The target was the acyl carrier protein of Catellatospora methionotrophica.

Target sequence: MTVMNATSTYERLSTVFTRVMGVEPPHGPETSPQDVEAWDSLGHIKLFAEAESEFDRQLPDELMIPGHSLRQLAEAVDAAPPA

Starting nanobody, numbered sequentially along its chain: QVQLQESGGGLVQAGGSLKLSCTASGLISSIQAMGWFRQIARKKREFVASIIIKFGYTNYLDSVKGRFIISRDDAKNTLYLQMNSLKPEDTAVYYCAAALNRPSLPNEEKYNYWGQGTQVTVSS

A model of the two together, with the target as the first chain:
Amino acid sequence: MTVMNATSTYERLSTVFTRVMGVEPPHGPETSPQDVEAWDSLGHIKLFAEAESEFDRQLPDELMIPGHSLRQLAEAVDAAPPA
Amino acid sequence: QVQLQESGGGLVQAGGSLKLSCTASGLISSIQAMGWFRQIARKKREFVASIIIKFGYTNYLDSVKGRFIISRDDAKNTLYLQMNSLKPEDTAVYYCAAALNRPSLPNEEKYNYWGQGTQVTVSS
Repeated sequence: MTVMNATSTYERLSTVFTRVMGVEPPHGPETSPQDVEAWDSLGHIKLFAEAESEFDRQLPDELMIPGHSLRQLAEAVDAAPPA
Repeated sequence: QVQLQESGGGLVQAGGSLKLSCTASGLISSIQAMGWFRQIARKKREFVASIIIKFGYTNYLDSVKGRFIISRDDAKNTLYLQMNSLKPEDTAVYYCAAALNRPSLPNEEKYNYWGQGTQVTVSS
């Protein structure tokens, strides 16, 4: 049985996102930085740090540059080794 | 591999200020985050503040927000804690800590290296 974690990871990431940005992701998993005014470079750093803490995972440093959708970030969380 | 040395503790009256320093030496390029913890007598160590070095992201214990400021001088490999508006309940041994990873920084179990501690005593 293959467990697909992207949806449950997305749900947890969406909760983190809402706490950091102050709004729910307007396009669900396809929400990207251009969709959310608060998702600027500072907001992204907060999201990145809070996501690493939520999942107890260290994400690749290149993801500190905004540009990925929440789905892509959730997939990176699933692919990251435990911290 | 990493040594941490705190300084700057002492006795101060309530309402006063104190600035703690923590100098890191050794394999310091491996450190991704640093933090301050404190131990009040006969209690578990509690998180005070942390900083993710690469990103400058800071986090604080709620009771110290607005009074304490964590900062770092990269050229000197020195972490600071500026403590303002000190209260008697801030009396504790303050520890500097360093972590090789970034997740769960308020969690003391994630810190790999610790200083010896410096006493801060706030009199009423």

All structures and binding outcomes described here were predicted, and no measured affinity supports any of them.

The first round made the mutation Arg102Tyr in the binder's CDR3. Arg102 had formed salt bridges with the target's Glu52 and Asp61, lain against Gln58, and made hydrogen bonds involving the backbone with Gln58 and Leu59. By the model, the variant was less likely to bind than its parent, the best design so far, and it was dropped. It could not be placed on the target with confidence. Tyrosine has no positive charge to offer the acidic side chains, so the loss of the salt bridges was a plausible cause.

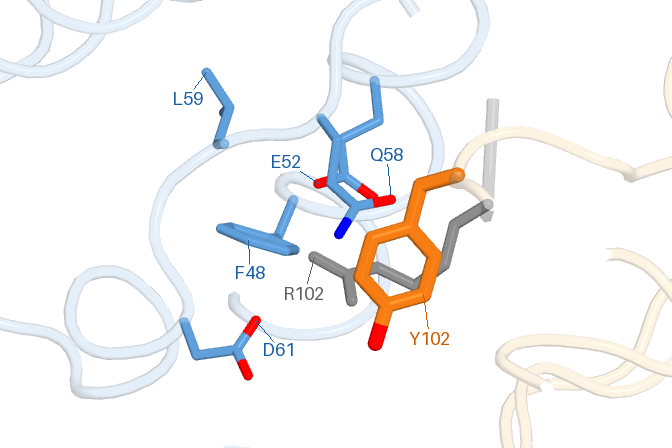
Arg102Tyr laid onto the parent's pose near the target's Glu52, Gln58 and Asp61, with the old side chain in gray, the new one in orange and target residues in blue. Here and below, any dashes link polar atoms that lie close in one sampled model; the text counts only contacts that most of the models share.

Gln32Thr altered a CDR1 residue that had made a hydrogen bond to Gln58, in a loop of the target. The model judged this variant less likely to bind, and Gln32 stayed. No reliable binding mode emerged. Threonine is polar too, but it holds its hydroxyl close to the backbone and may have been unable to reach as far as glutamine.

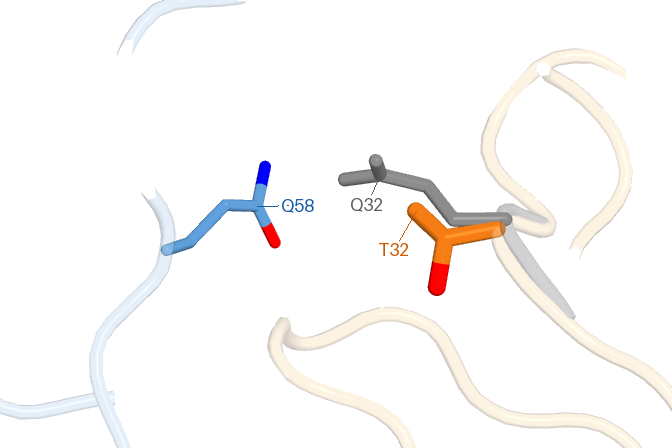
Gln32Thr laid onto the parent's pose, beside the target's Gln58.

In CDR2, Ile52Thr replaced a residue that had only grazed Ala49 on a target helix. Binding was predicted to be less likely, and the parent was retained. The variant's position on the target was uncertain, and so faint an original contact did little to explain why. Isoleucine may have supported the shape of CDR2 in a way that the smaller, more polar threonine could not.

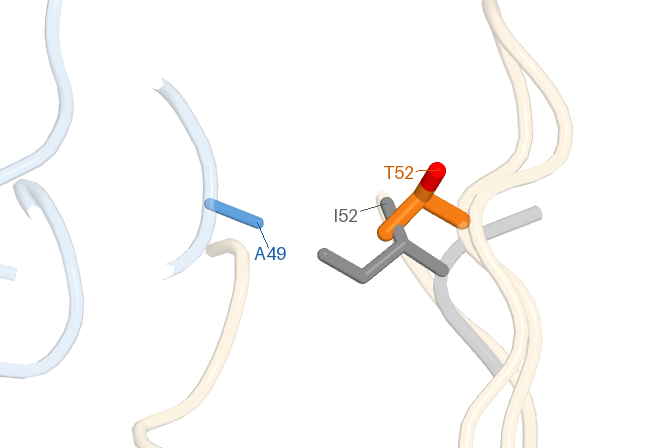
Ile52Thr and the target's Ala49.

Tyr57Arg changed another CDR2 residue. The binder's Tyr57 had rested on Ile45, Lys46 and Ala49 of the same target helix while forming a hydrogen bond with Glu50. With arginine there, the design was less likely to bind, by the model, and was set aside. It yielded no trustworthy complex. Arginine could in principle pair with Glu50, but it would also bring a positive charge near Lys46 and replace a rigid ring with a flexible chain, either of which might have hurt.

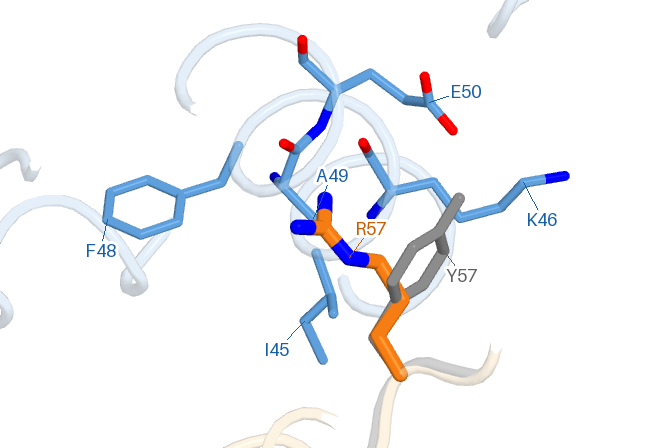
Tyr57Arg laid onto the parent's pose, near the target's Ile45, Lys46, Ala49 and Glu50.

The next round tested Ser104Arg in CDR3, where the serine had made only slight contact with the target's Ser53 and Asp56. The model rated the mutant less likely to bind, so the starting design remained the parent. Again there was no dependable pose to inspect. An acidic neighbor was evidently not enough to make arginine useful, perhaps because the long side chain did not fit the loop as it then lay.

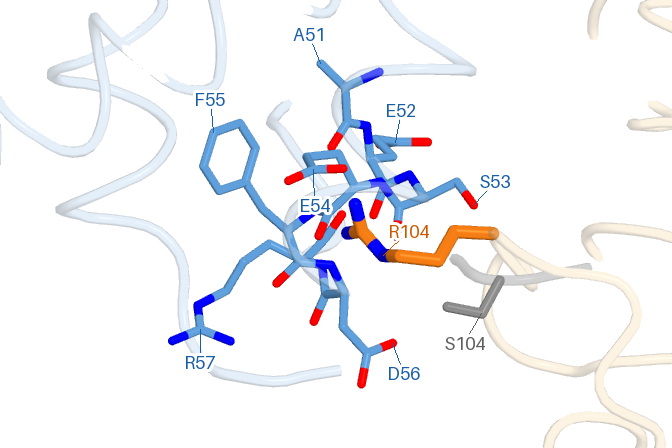
Ser104Arg laid onto the parent's pose, near the target's Glu52, Ser53, Asp56 and Arg57.

Pro103Gly removed the ring from a CDR3 residue that had packed against the target's Asp56, Arg57, Gln58 and C-terminal Ala83. This design was far more likely to bind, by the model, and became the parent. Gly103 itself only brushed Glu52, Ser53, Asp56 and Arg57, but its neighbors in the binder gained. Arg102 now lay against Glu52, while Ser104 packed on Asp56 and made a backbone hydrogen bond with it. The hydrogen bond from the binder's Gln32 to Gln58 disappeared. Glycine takes little room and allows backbone angles that proline forbids, which probably let the loop settle more closely onto the target.

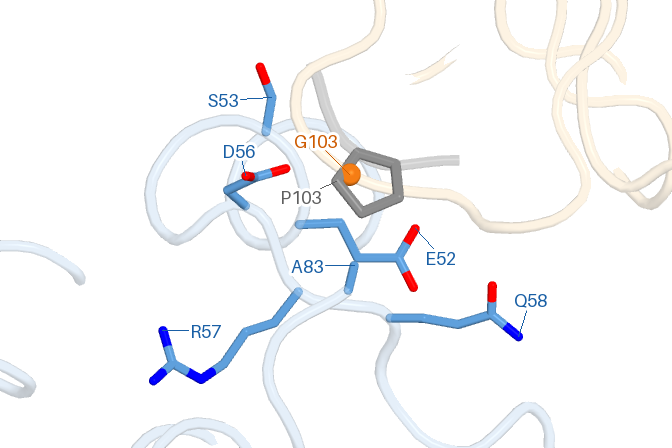
Pro103Gly among the target's Glu52, Ser53, Asp56, Arg57, Gln58 and Ala83.

On this parent, Tyr57Phe deleted just the hydroxyl of the CDR2 tyrosine, which had been packing on the target's Ile45, Lys46 and Ala49 and hydrogen bonding to Glu50. The prediction made binding far less likely, and the tyrosine was kept. No convincing arrangement of the complex was found. Since the ring was unchanged, the result pointed to the hydroxyl and its bond with Glu50.

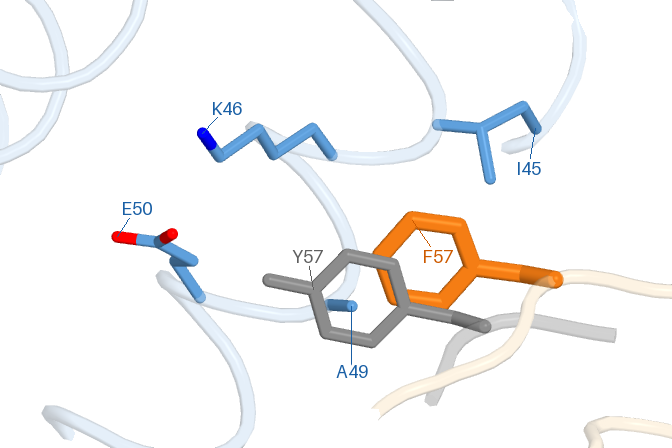
Tyr57Phe with the target's Ile45, Lys46, Ala49 and Glu50.

Leu100Val shortened a CDR3 side chain that had scarcely reached the target's Gln58. The variant was about as likely to bind as the parent, by the model, and was not carried forward. Val100 had no consistent contact with the target, although the hydrogen bond between the binder's Gln32 and Gln58 returned. Position 100 appeared to be peripheral, and regaining that bond brought no evident net benefit.

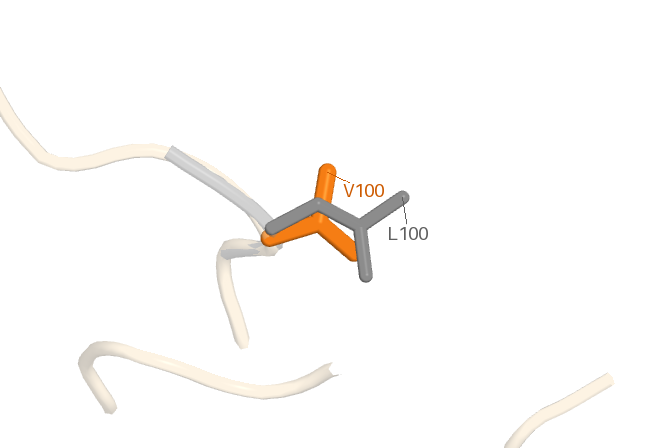
Leu100Val, with no target residue close enough to be drawn.

Ser104His returned to the CDR3 serine, which by now packed on the target's Asp56 and shared a backbone hydrogen bond with it. The model found the histidine variant more likely to bind, and it took over as parent. His104 preserved the interactions with Asp56 and added both packing and a hydrogen bond with Ser53, while the binder's Lys110 ceased to pack on Asp56. A compact ring with polar nitrogens seemed well suited to the end of this target helix. The earlier arginine had been tested beside Pro103, so the difference between the two could reflect the loop as well as the side chain.

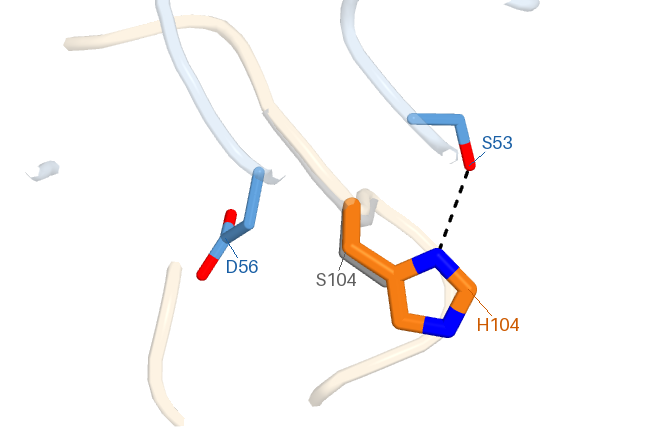
Ser104His with the target's Ser53 and Asp56.

Gly103Arg put a long, charged side chain where glycine had lightly touched the target's Glu52, Ser53, Asp56 and Arg57. By the model, it left the design far less likely to bind, and Gly103 was retained. Arg103 packed against all of those residues and formed a salt bridge with Asp56. Elsewhere in the binder, however, Arg102 lost its backbone hydrogen bond with Gln58, His104 lost its hydrogen bond to Ser53, and Tyr57 no longer packed on Glu50. The new side chain probably made its own contacts at the price of displacing more valuable ones.

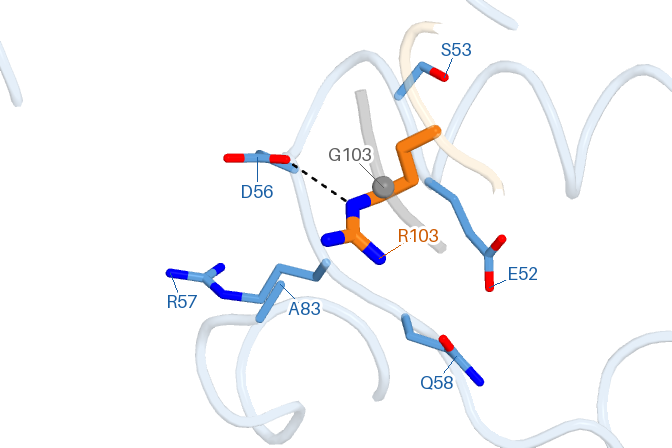
Gly103Arg among the target's Glu52, Ser53, Asp56, Arg57 and Gln58.

Tyr57Phe was then tried on the parent carrying His104, in which the tyrosine lay against the target's Lys46, Ala49 and Glu50 and made a hydrogen bond to Glu50. Once more the model judged the variant far less likely to bind, and it was discarded. This time a pose was available. Phe57 packed on Ile45, Lys46 and Ala49 but had no contact with Glu50. The ring could still cover the helix, which strengthened the inference that the missing hydroxyl accounted for the decline.

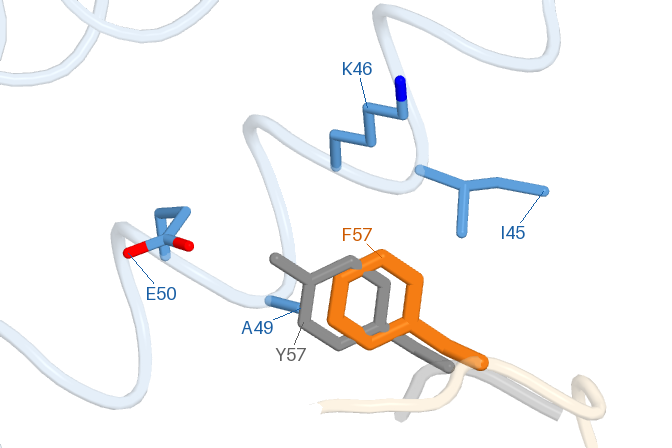
Tyr57Phe beside the target's Ile45, Lys46, Ala49 and Glu50.

Tyr57Ile exchanged the same tyrosine, with its packing on the target's Lys46, Ala49 and Glu50 and its hydrogen bond to Glu50, for a branched aliphatic residue. Predicted binding became far less likely, and the parent stood. Ile57 reached only Ile45 and Ala49. The binder's Lys54 lost its packing on the target's Met64, as did Phe55 on Phe48 and His104 on Ser53. A new hydrogen bond from the binder's Lys110 to the backbone of Ala83 did not compensate. Hydrophobic contact alone apparently could not hold this part of the interface in place.

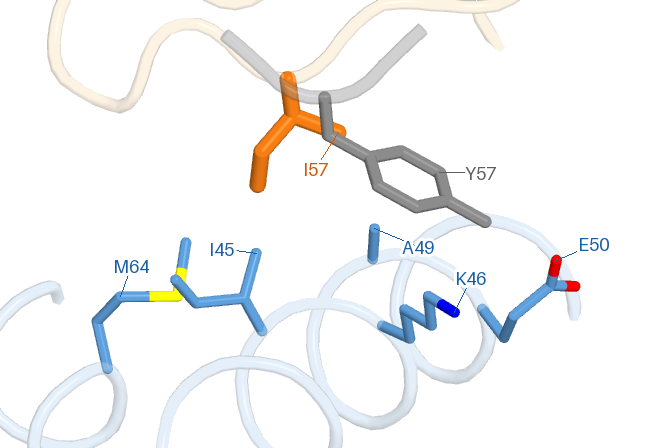
Tyr57Ile with the target's Ile45, Lys46, Ala49, Glu50 and Met64.

Leu100Ile moved the branch point of the CDR3 leucine that just skimmed the target's Gln58. The modelled likelihood of binding was essentially unchanged, and leucine was kept. Ile100 touched Gln58 just as lightly, and the binder's Lys110 regained its packing on Asp56. As with valine, a similar aliphatic residue was tolerated, probably because the position contributed little to the interface.

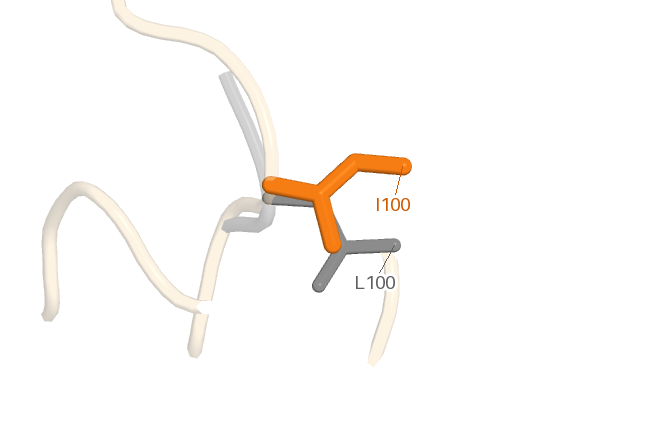
Leu100Ile, shown without target residues because none lies close enough.

Lys54Leu removed the charge from a CDR2 residue that had formed a salt bridge with the target's Asp61 and packed on Met64. The model considered this design neither more nor less likely to bind, and the parent kept its lysine. Leu54 lay against both Asp61 and Met64 without the salt bridge. Nonpolar packing may have made up for the lost ion pair, especially as the binder's Arg102 still supplied a positive partner for Asp61.

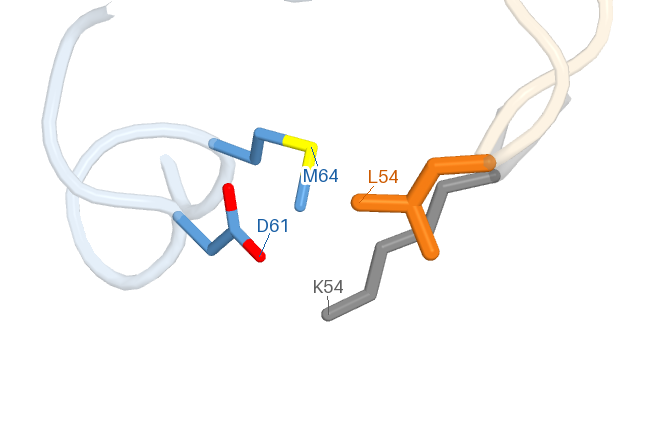
Lys54Leu with the target's Asp61 and Met64.

Tyr57Asn placed a small polar residue where the CDR2 tyrosine had covered the target's Lys46, Ala49 and Glu50 and bonded to Glu50. The variant was less likely to bind, by the model, and was not adopted. Asn57 packed only on Ala49. The binder's Lys54 came away from Met64, and its Phe55 came away from Ile45 and Phe48. Asparagine can donate hydrogen bonds, but it was presumably too short to reach Glu50 or to replace the ring. The contacts did not explain why it cost less than phenylalanine or isoleucine had.

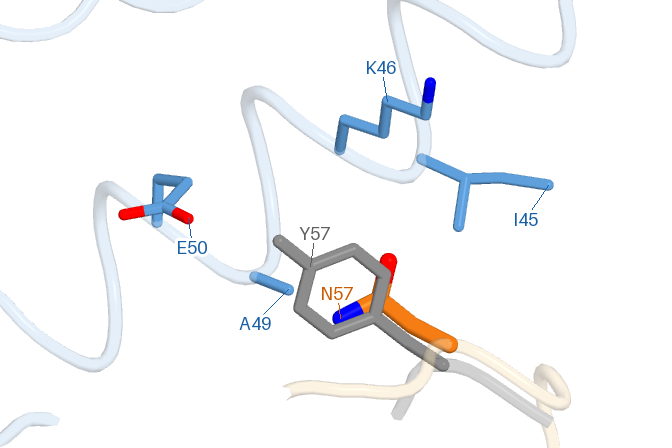
Tyr57Asn with the target's Ile45, Lys46, Ala49 and Glu50.

The following round combined Phe55Ile in CDR2 with Lys110Arg in CDR3. The binder's Phe55 had packed on the target's Ile45, Phe48 and Met64, and its Lys110 had formed a salt bridge with Asp56. Together the mutations made the design more likely to bind, by the model, and both passed into the new parent. Ile55 kept the contacts with Ile45 and Met64 but not Phe48. Arg110 kept the salt bridge and also lay against Ala83, and the binder's Ile52 now packed on Ala49. The smaller residue at 55 may have let CDR2 sit closer, or the broader arginine may have fitted better near the target's C-terminus. Neither mutation was tested alone, so the credit could not be divided.

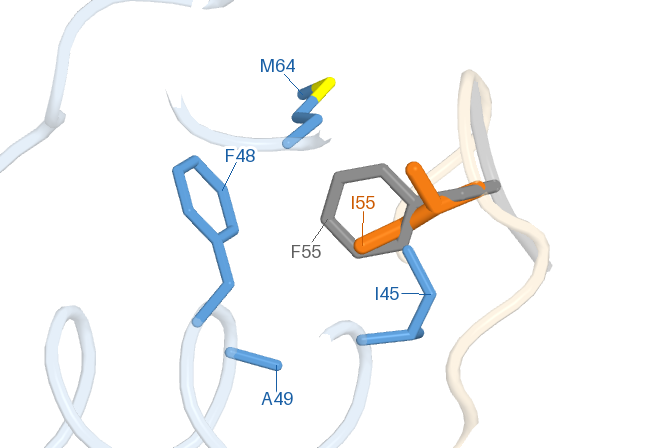
Phe55Ile with the target's Ile45, Phe48, Ala49 and Met64.

Asn101Leu and Gly103Phe were introduced together in CDR3. Asn101 had made marginal contact with the target's Gln58, and Gly103 with Glu52, Ser53, Asp56 and Arg57. The model rated the double mutant far less likely to bind, and neither change was kept. Leu101 packed on Gln58 and Ala83, while Phe103 spread across all of glycine's neighbors as well as Gln58 and Ala83. The binder's Arg102 gained packing on Phe48, and His104 traded its original hydrogen bond to Ser53 for bonds to the Ser53 backbone and to Asp56. In CDR2, Ile52 stopped packing on Ala49 and Tyr57 on Glu50. Bulk at 103 may again have shifted the binder, as arginine there had suggested, though Leu101 could have contributed.

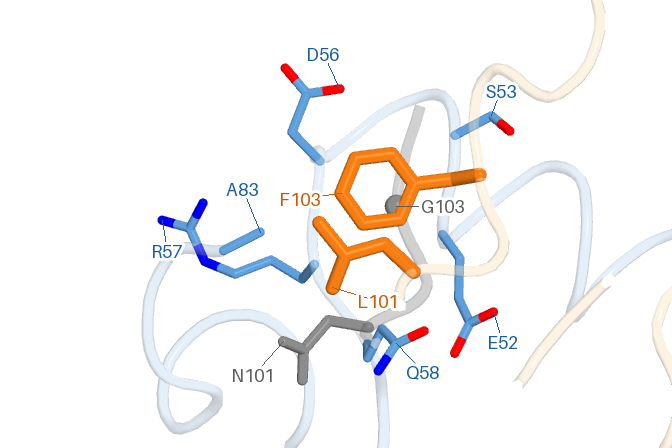
Gly103Phe and Asn101Leu near the target's Glu52, Ser53, Asp56, Arg57, Gln58 and Ala83.

The best design overall carried Phe55Ile, Pro103Gly, Ser104His and Lys110Arg. By the model, it was far more likely to bind than the starting nanobody, and its interface was predicted with confidence.

Final sequence: QVQLQESGGGLVQAGGSLKLSCTASGLISSIQAMGWFRQIARKKREFVASIIIKIGYTNYLDSVKGRFIISRDDAKNTLYLQMNSLKPEDTAVYYCAAALNRGHLPNEERYNYWGQGTQVTVSS

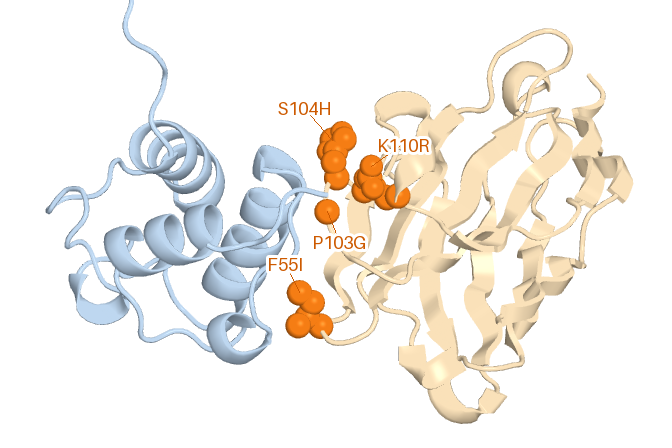
The whole final complex, with the target in pale blue, the binder in pale orange and the side chains that differ from the start as orange spheres.

The predictions favored a binder that covered the target's helical surface with CDR2 and met the adjoining acidic residues and loop with CDR3. In CDR2, position 57 needed tyrosine, whose ring lay on Ile45, Lys46 and Ala49 while its hydroxyl reached Glu50. Every replacement tried there lowered the predicted likelihood of binding. Isoleucine was preferred to threonine at 52, over Ala49, and a hydrophobic residue at 55 covered Ile45 and Met64. Position 54 accepted either lysine or leucine.

In CDR3, the model favored arginine at 102 between the target's Glu52 and Asp61, glycine at 103, and histidine at 104 against Ser53 and Asp56. A basic residue at 110 paired with Asp56, although arginine there was favored only in combination with Ile55. Position 100 tolerated the aliphatic swaps tried. In CDR1, glutamine was preferred to threonine at 32 in the starting design, but its bond to Gln58 later proved dispensable. The predictions argued against removing the hydroxyl at 57 or the arginine at 102, against adding arginine merely because an acidic residue lay nearby, and against filling position 103, where larger residues touched more of the target yet appeared to spoil the fit of their neighbors.